Biochemist: The target is a DUF1918 domain-containing protein: MRATVGDRLVQHGRVVGQHDKVAEIVEVMGQEGNPPYRVRFEDGHEAVCSPGPDSEIRHKEMHTQL

The starting antibody Fv, numbered sequentially along each chain, is: VH: QVQLQESGPGLVKPSETLSLTCTVSGGPVLSMLSSWGWIRQPPGKGLEWIGSIYYRGSTKYNPSLKSRVTISVDTSKNQFSLKMNSMTAADTAVYYCARKELQLIPNFNPPPGPGFAYWGQGTLVTVSS VL: QSALTQPPSVSGAPGQRVAISCTGSSASSGGLGSIHWYQQLPRTAPKLLIYGNNQRPSGVPDRFSGSQSGTSASLVITGLQPEDEADYFCQSFDSSLDAKVFGTGTKVTVL

Folding the sequences together gives this model.
Amino acid sequence: MRATVGDRLVQHGRVVGQHDKVAEIVEVMGQEGNPPYRVRFEDGHEAVCSPGPDSEIRHKEMHTQL
Amino acid sequence: QVQLQESGPGLVKPSETLSLTCTVSGGPVLSMLSSWGWIRQPPGKGLEWIGSIYYRGSTKYNPSLKSRVTISVDTSKNQFSLKMNSMTAADTAVYYCARKELQLIPNFNPPPGPGFAYWGQGTLVTVSS
Amino acid sequence: QSALTQPPSVSGAPGQRVAISCTGSSASSGGLGSIHWYQQLPRTAPKLLIYGNNQRPSGVPDRFSGSQSGTSASLVITGLQPEDEADYFCQSFDSSLDAKVFGTGTKVTVL
Repeated sequence: MRATVGDRLVQHGRVVGQHDKVAEIVEVMGQEGNPPYRVRFEDGHEAVCSPGPDSEIRHKEMHTQL
Repeated sequence: QVQLQESGPGLVKPSETLSLTCTVSGGPVLSMLSSWGWIRQPPGKGLEWIGSIYYRGSTKYNPSLKSRVTISVDTSKNQFSLKMNSMTAADTAVYYCARKELQLIPNFNPPPGPGFAYWGQGTLVTVSS
Repeated sequence: QSALTQPPSVSGAPGQRVAISCTGSSASSGGLGSIHWYQQLPRTAPKLLIYGNNQRPSGVPDRFSGSQSGTSASLVITGLQPEDEADYFCQSFDSSLDAKVFGTGTKVTVL
């Protein structure tokens, strides 16, 4: 698992009716983009996350026009 | 258990640089789950967050102060520091250091967010010629 | 400037209930983030009173409670006591500033 600051860490629901959970990666604490990550949730609080296999990285989309 | 103590000059001349140090006891300043902040309070007024420093040395600053603020860590002395350039009378305030404890999580069942749970006693810095 | 608005003062007699509002000034689509409350007794450092909207740290009496709904948060003190006379500040994260922000502060007076 490799990430950069600004990527999204996504945890998928494991049962019917569970929604995906998303946090922004605000710091990569491991080497070479590896966990752990400092993440920010939608309410602004932060935590240190060592994500499991149910998680994926969604890379930051480019929103700036050339 | 964790204790913080600010130290530094109480008087700074206009245009000069403020240097303050926070000494941490009862725990290491270099901790994956801790973040360290500086907050100030002009006499009789409210609180203003100046900035914070995190485990890998990354910093976040209040945008209104960012151009003149540096926060750093000295692990050998178990301290973190504030440097603020170009001081003016408007910067006269009590300066506090504080600690926020982050949580380690394996999944995204987000806990309630932490606050600044540990504070130094504060040090008054007066900017006067 | 602070982005969080609080009433400048509230007052109550001993034993009464007082409430302090904390309101975001932004019309942003996200509402308030997680809210923390600090008590500052005269000539002392702030003390964390409520975190994560409604959680009390160990040692904080249960007469202090917090809540949050939409763009507003509230700190409630029941059974008001003379030692509750202090300044109270809310604090949140402002995503548009990418910054921690404190409220304007509320002085609680015990009559």

Structural biologist: The structures and every shift in binding are computed predictions, with no measurement to confirm them.

Biochemist: What does the first trial, heavy L102->Y with heavy G113->A, do?

Structural biologist: Heavy L102 rests against target R38, E46 and V48, while heavy G113 grazes target H45. The pair is expected to reduce affinity, so the parent sequence stays. The variant cannot be placed reliably on the target. Tyrosine may be too bulky there, but either mutation could be responsible.

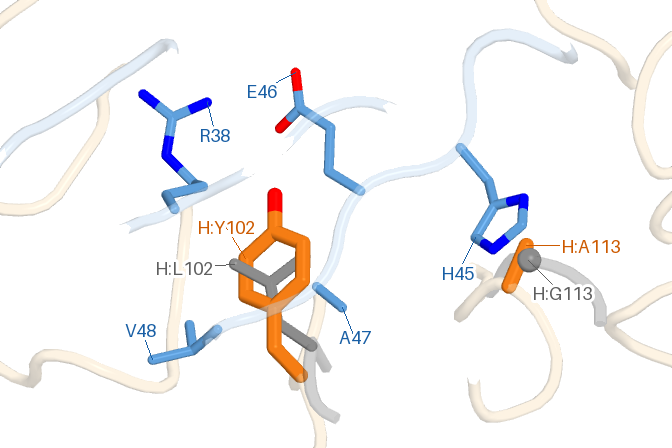
Heavy L102->Y and G113->A near target R38, H45, E46 and V48, with old side chains gray, new ones orange and target residues blue. Here and below, any dashes link polar atoms that lie close in one sampled model; the text follows the consensus of the predictions, so the two can differ.

Biochemist: What about heavy L33->N and Y54->R?

Structural biologist: Heavy L33 contacts target V48, and heavy Y54 lies against target R38. Predicted binding is reduced, and neither is kept. The binding geometry is uncertain, though a polar group beside valine and one arginine beside another both seem unfavorable.

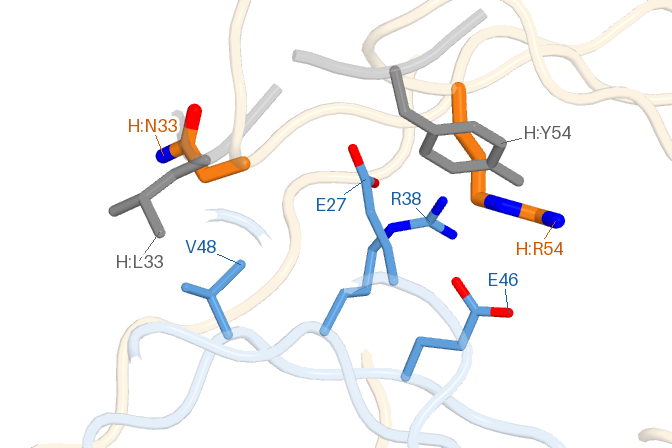
Heavy L33->N and Y54->R with target E27, R38, E46 and V48.

Biochemist: And heavy L102->H with F108->V?

Structural biologist: Besides that leucine on target V48, this replaces a ring touching target L9, Q11, K21, V22, A23, F41 and C49. The variant is a far poorer predicted binder and is dropped. No dependable structure emerges, but it may weaken two hydrophobic contacts of CDR-H3 at once.

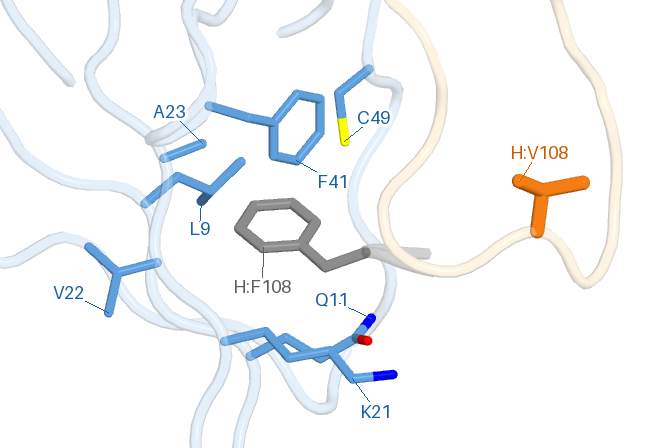
Heavy F108->V, overlaid on the parent's pose, among target L9, Q11, K21 and F41.

Biochemist: How do heavy R56->T and P106->T fare?

Structural biologist: Heavy R56 lies on target E27 and M29, hydrogen bonding to E27 and the backbone of M29 and G30. Heavy P106 skims target Q11 and S50 through G52. These mutations are expected to enhance affinity greatly, and both enter the parent sequence. Heavy T56 keeps the packing and hydrogen bonds to target E27, while heavy T106 remains peripheral. Heavy P111 loses its backbone bond to target H45. A short hydroxyl side chain may suit target E27, or removing proline may relax CDR-H3, but the contacts hardly explain so large a gain.

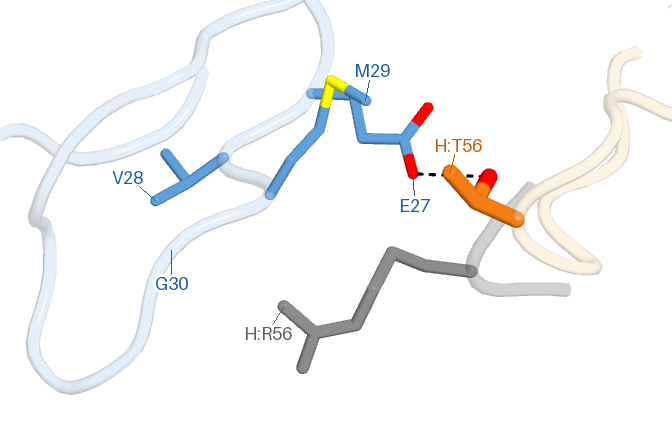
Heavy R56->T beside target E27, V28, M29 and G30.

Biochemist: What happens with heavy G57->R and light F93->W?

Structural biologist: Heavy G57 has no lasting target contact, and light F93 covers target R40 and G44. Predicted binding is improved, so both carry forward. The larger light-chain ring also reaches target D43, which may account for the gain. Heavy R57 finds no partner, but could act indirectly: heavy M32 now touches target P36, and heavy S58 hydrogen bonds to target E27.

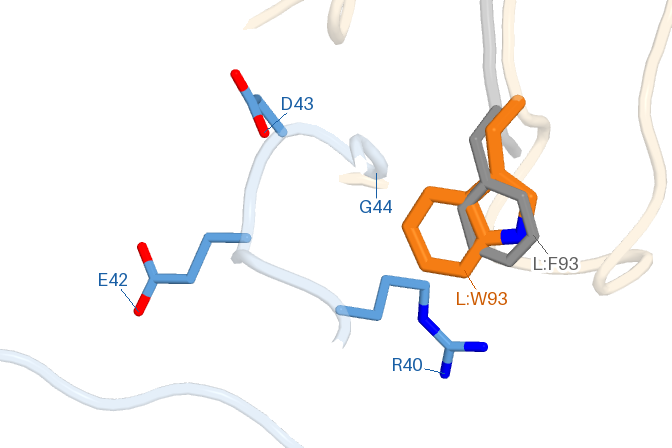
Light F93->W beside target R40, D43 and G44.

Biochemist: And heavy L104->T with N109->Q?

Structural biologist: Heavy L104 sits on target V48, and heavy N109 hydrogen bonds to target K21. This trial is expected to hurt and is set aside. Both replacements only brush those partners, and heavy M32 leaves target V48. Threonine probably offers too little nonpolar surface, and glutamine may overshoot the hydrogen bond.

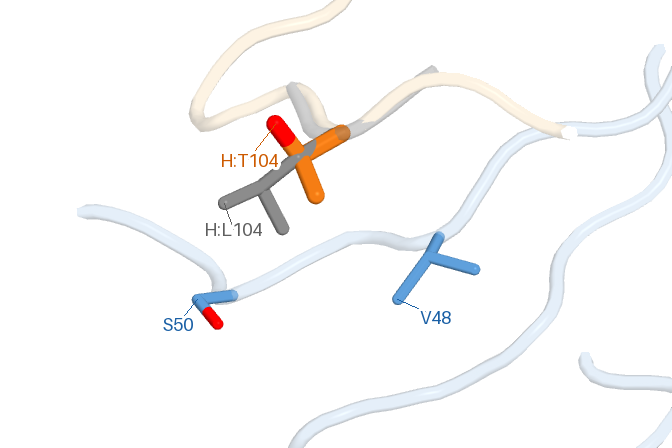
Heavy L104->T near target V48 and S50.

Biochemist: What comes of heavy L33->I and F108->Y?

Structural biologist: The leucine touches target V48, and the phenylalanine occupies the patch around target L9 and F41. The result is a poorer predicted binder, so the parent sequence stands. Isoleucine hardly reaches target V48, tyrosine loses target L9, A23 and F41, and heavy M32 loses its packing. New contacts from heavy Y54 and Y55 apparently cannot compensate. The added hydroxyl may suit that greasy patch badly.

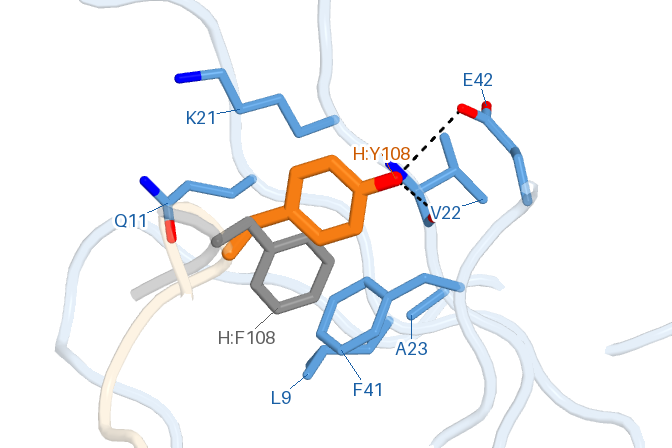
Heavy F108->Y among target L9, Q11, K21, A23 and F41.

Biochemist: How about heavy P111->F and light S28->N?

Structural biologist: Heavy P111 grazes target H45, and light S28 has no steady partner. Predicted binding is essentially unchanged, and neither is adopted. The new residues engage the target no more than the old, which probably explains it.

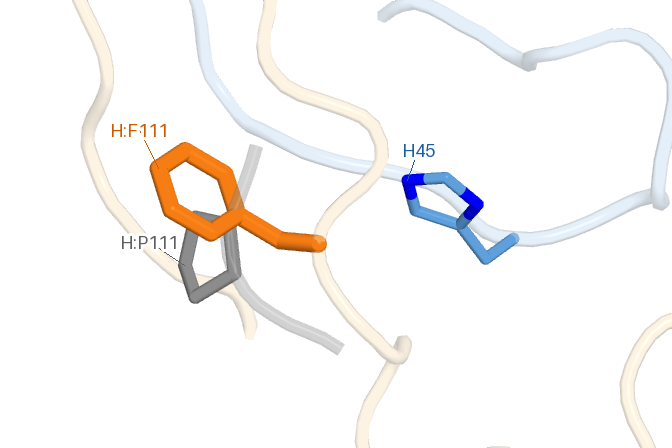
Heavy P111->F near target H45.

Biochemist: What do heavy Y55->I and light D98->E do?

Structural biologist: Heavy Y55 leans on target M29, and light D98 forms a salt bridge with target R40. The pair is expected to reduce affinity sharply and is discarded. The bridge disappears, isoleucine scarcely meets target M29, and heavy T56 loses a backbone bond to target E27. Keeping charge or hydrophobicity seems insufficient when length and shape change.

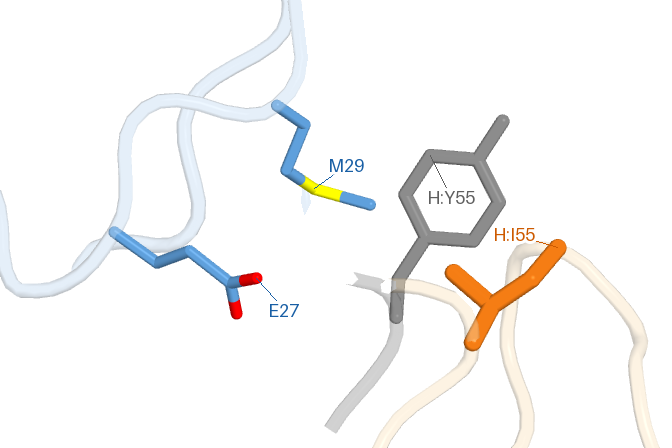
Heavy Y55->I beside target E27 and M29.

Biochemist: And heavy F108->W with G113->D?

Structural biologist: Heavy F108 fills the patch by target L9, while heavy G113 just reaches target H45. Predicted binding is reduced, so neither stays. Tryptophan trades target V22 for C49, and aspartate settles against target H45. Those contacts do not explain the loss, though ring bulk or a charge near target E46 might.

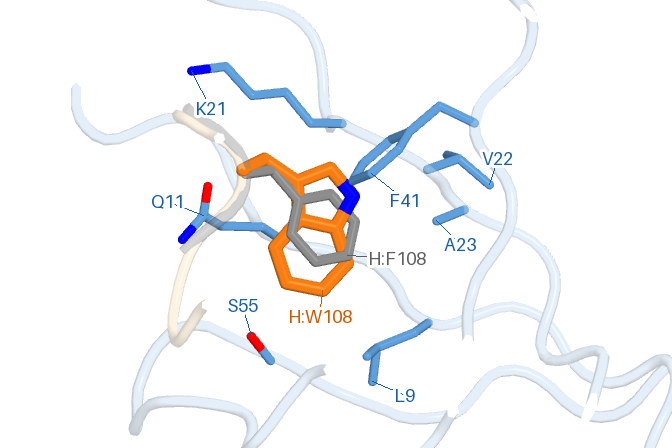
Heavy F108->W among target L9, Q11, K21, V22 and F41.

Biochemist: What about heavy Y54->F and light S34->N?

Structural biologist: Heavy Y54 lies against target R38, and light S34 shares a backbone hydrogen bond with target D43. Predicted binding is about the same, leaving the parent sequence in place. Phenylalanine retains the arginine contact, suggesting the ring matters more than its hydroxyl here. Light N34 exchanges the backbone bond for packing against target D43 and H45.

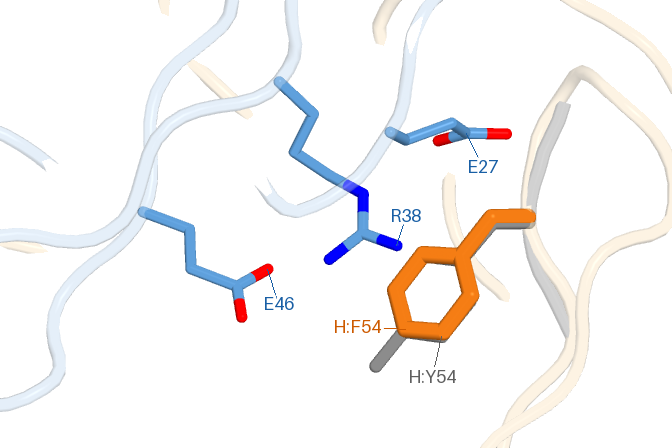
Heavy Y54->F with target E27, R38 and E46.

Biochemist: How do heavy N107->S and P111->Y compare?

Structural biologist: The original residues lightly touch target Q11 and H45, respectively. The mutations are expected neither to help nor to hurt, and are not retained. Serine stays marginal, and heavy Y111 gains a backbone hydrogen bond to target H45 that apparently adds little.

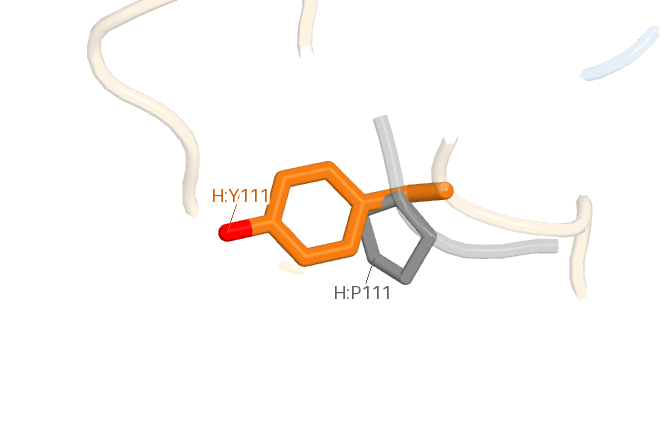
Heavy P111->Y, with no target residue near enough to draw.

Biochemist: And heavy L33->Y with light G33->L?

Structural biologist: Heavy L33 contacts target V48, and light G33 skims target D43. Predicted binding is roughly unchanged, so the parent sequence remains. Both contacts persist, although heavy M32 leaves target V48 and heavy T106 loses a backbone bond to target G52. There seems to be room for larger residues, without any reward.

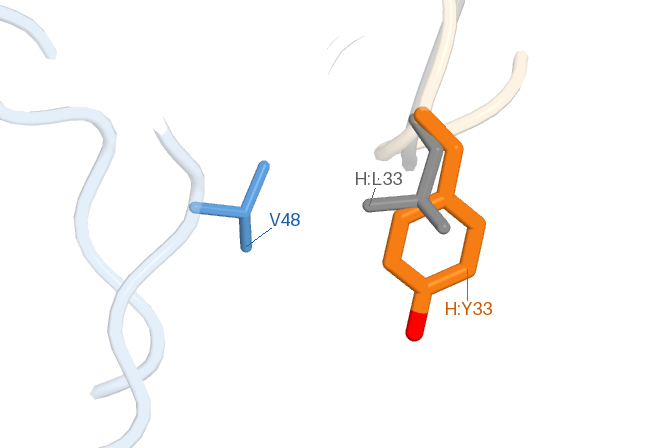
Heavy L33->Y beside target V48.

Biochemist: What follows from heavy L33->R and Y54->N?

Structural biologist: These replace residues lying on target V48 and R38. The variant is a much poorer predicted binder and is dropped. Its placement is unreliable, so I can only infer that putting charge beside the valine and removing the ring beside the arginine are costly.

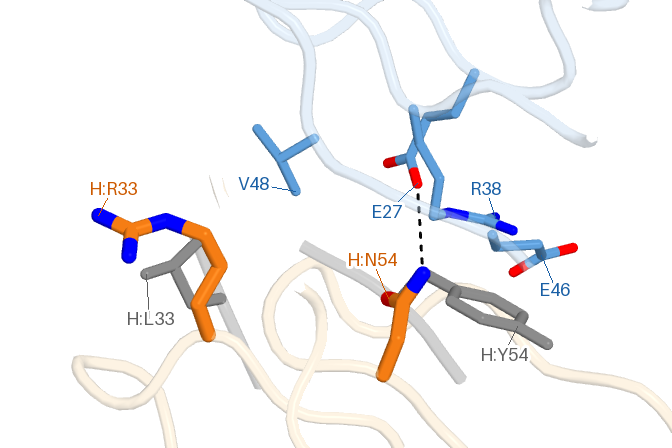
Heavy L33->R and Y54->N with target E27, R38, E46 and V48.

Biochemist: What about heavy K60->E and F108->L?

Structural biologist: Heavy K60 has no stable target contact, while heavy F108 covers the patch around target L9 and F41. The pair is expected to help, and both join the parent sequence. Heavy E60 forms a salt bridge with target R40, despite lying near the like-charged target E46. Leucine keeps most of the patch, swapping target A23 for V10. Heavy Y54 gains hydrogen bonds to target R38 and E46, while heavy M32 loses its packing. The charge pairing, the leucine's fit or both could be responsible.

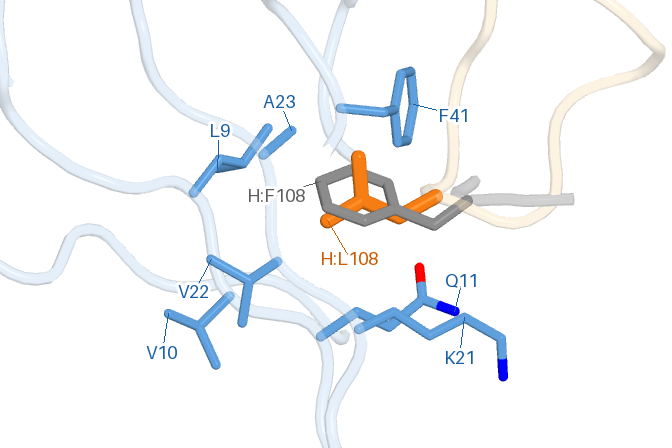
Heavy F108->L among target L9, V10, Q11, K21 and F41.

Biochemist: And heavy Y55->F with L108->P?

Structural biologist: Heavy Y55 rests on target M29, and heavy L108 fills its patch while its backbone hydrogen bonds to target Q11. Predicted binding is reduced, and neither is kept. Phenylalanine holds target M29 and adds V48. Proline loses target V22, F41 and the Q11 bond, and heavy N109 loses its bond to target K21. Proline, rigid and lacking a backbone NH, is the likelier cause.

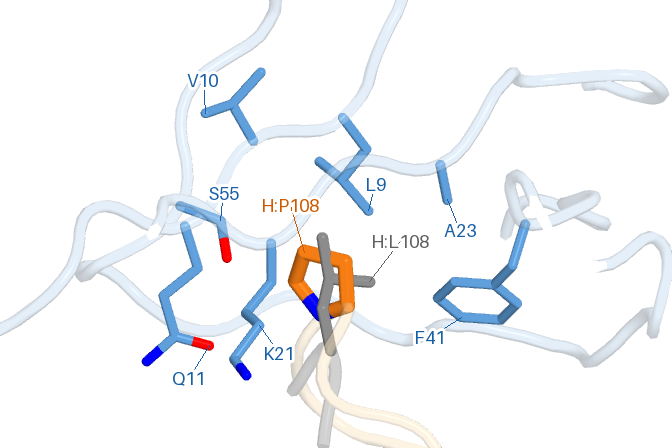
Heavy L108->P among target L9, V10, Q11, K21 and F41.

Biochemist: Which design comes out best overall?

Structural biologist: The one carrying heavy R56->T, G57->R, K60->E, P106->T and F108->L, plus light F93->W. It is a far better predicted binder than the start: VH: QVQLQESGPGLVKPSETLSLTCTVSGGPVLSMLSSWGWIRQPPGKGLEWIGSIYYTRSTEYNPSLKSRVTISVDTSKNQFSLKMNSMTAADTAVYYCARKELQLITNLNPPPGPGFAYWGQGTLVTVSS VL: QSALTQPPSVSGAPGQRVAISCTGSSASSGGLGSIHWYQQLPRTAPKLLIYGNNQRPSGVPDRFSGSQSGTSASLVITGLQPEDEADYFCQSWDSSLDAKVFGTGTKVTVL

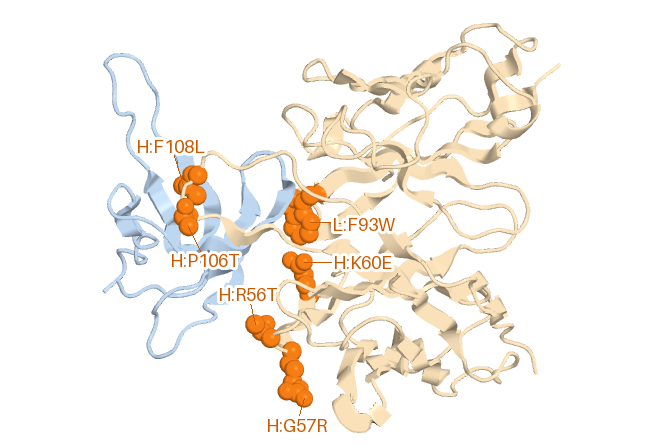
The final complex, with the target pale blue, the binder pale orange and side chains that differ from the start as orange spheres.

Biochemist: So what does this target want from a binder?

Structural biologist: Mutations came in pairs, so individual preferences are inferences. The predictions favor a CDR-H3 whose backbone pairs with target V48, S50 and G52 through heavy Q103, I105 and T106. Around it, they favor leucines at heavy 102 and 104 against target V48, and leucine or phenylalanine at heavy 108 against target L9 and F41.

Elsewhere, they favor leucine or tyrosine at heavy 33, aromatic rings at heavy 54 and 55 for target R38 and M29, and threonine at heavy 56 for target E27. Target R40 suits tryptophan at light 93 and a well-placed acid, such as heavy E60.

They argue against asparagine or arginine at heavy 33 and 54, against valine, tyrosine, tryptophan or proline at heavy 108, and tentatively against lengthening heavy N109 or light D98. Extra bulk at the rim, as at heavy 111 or light 33, brings no predicted benefit.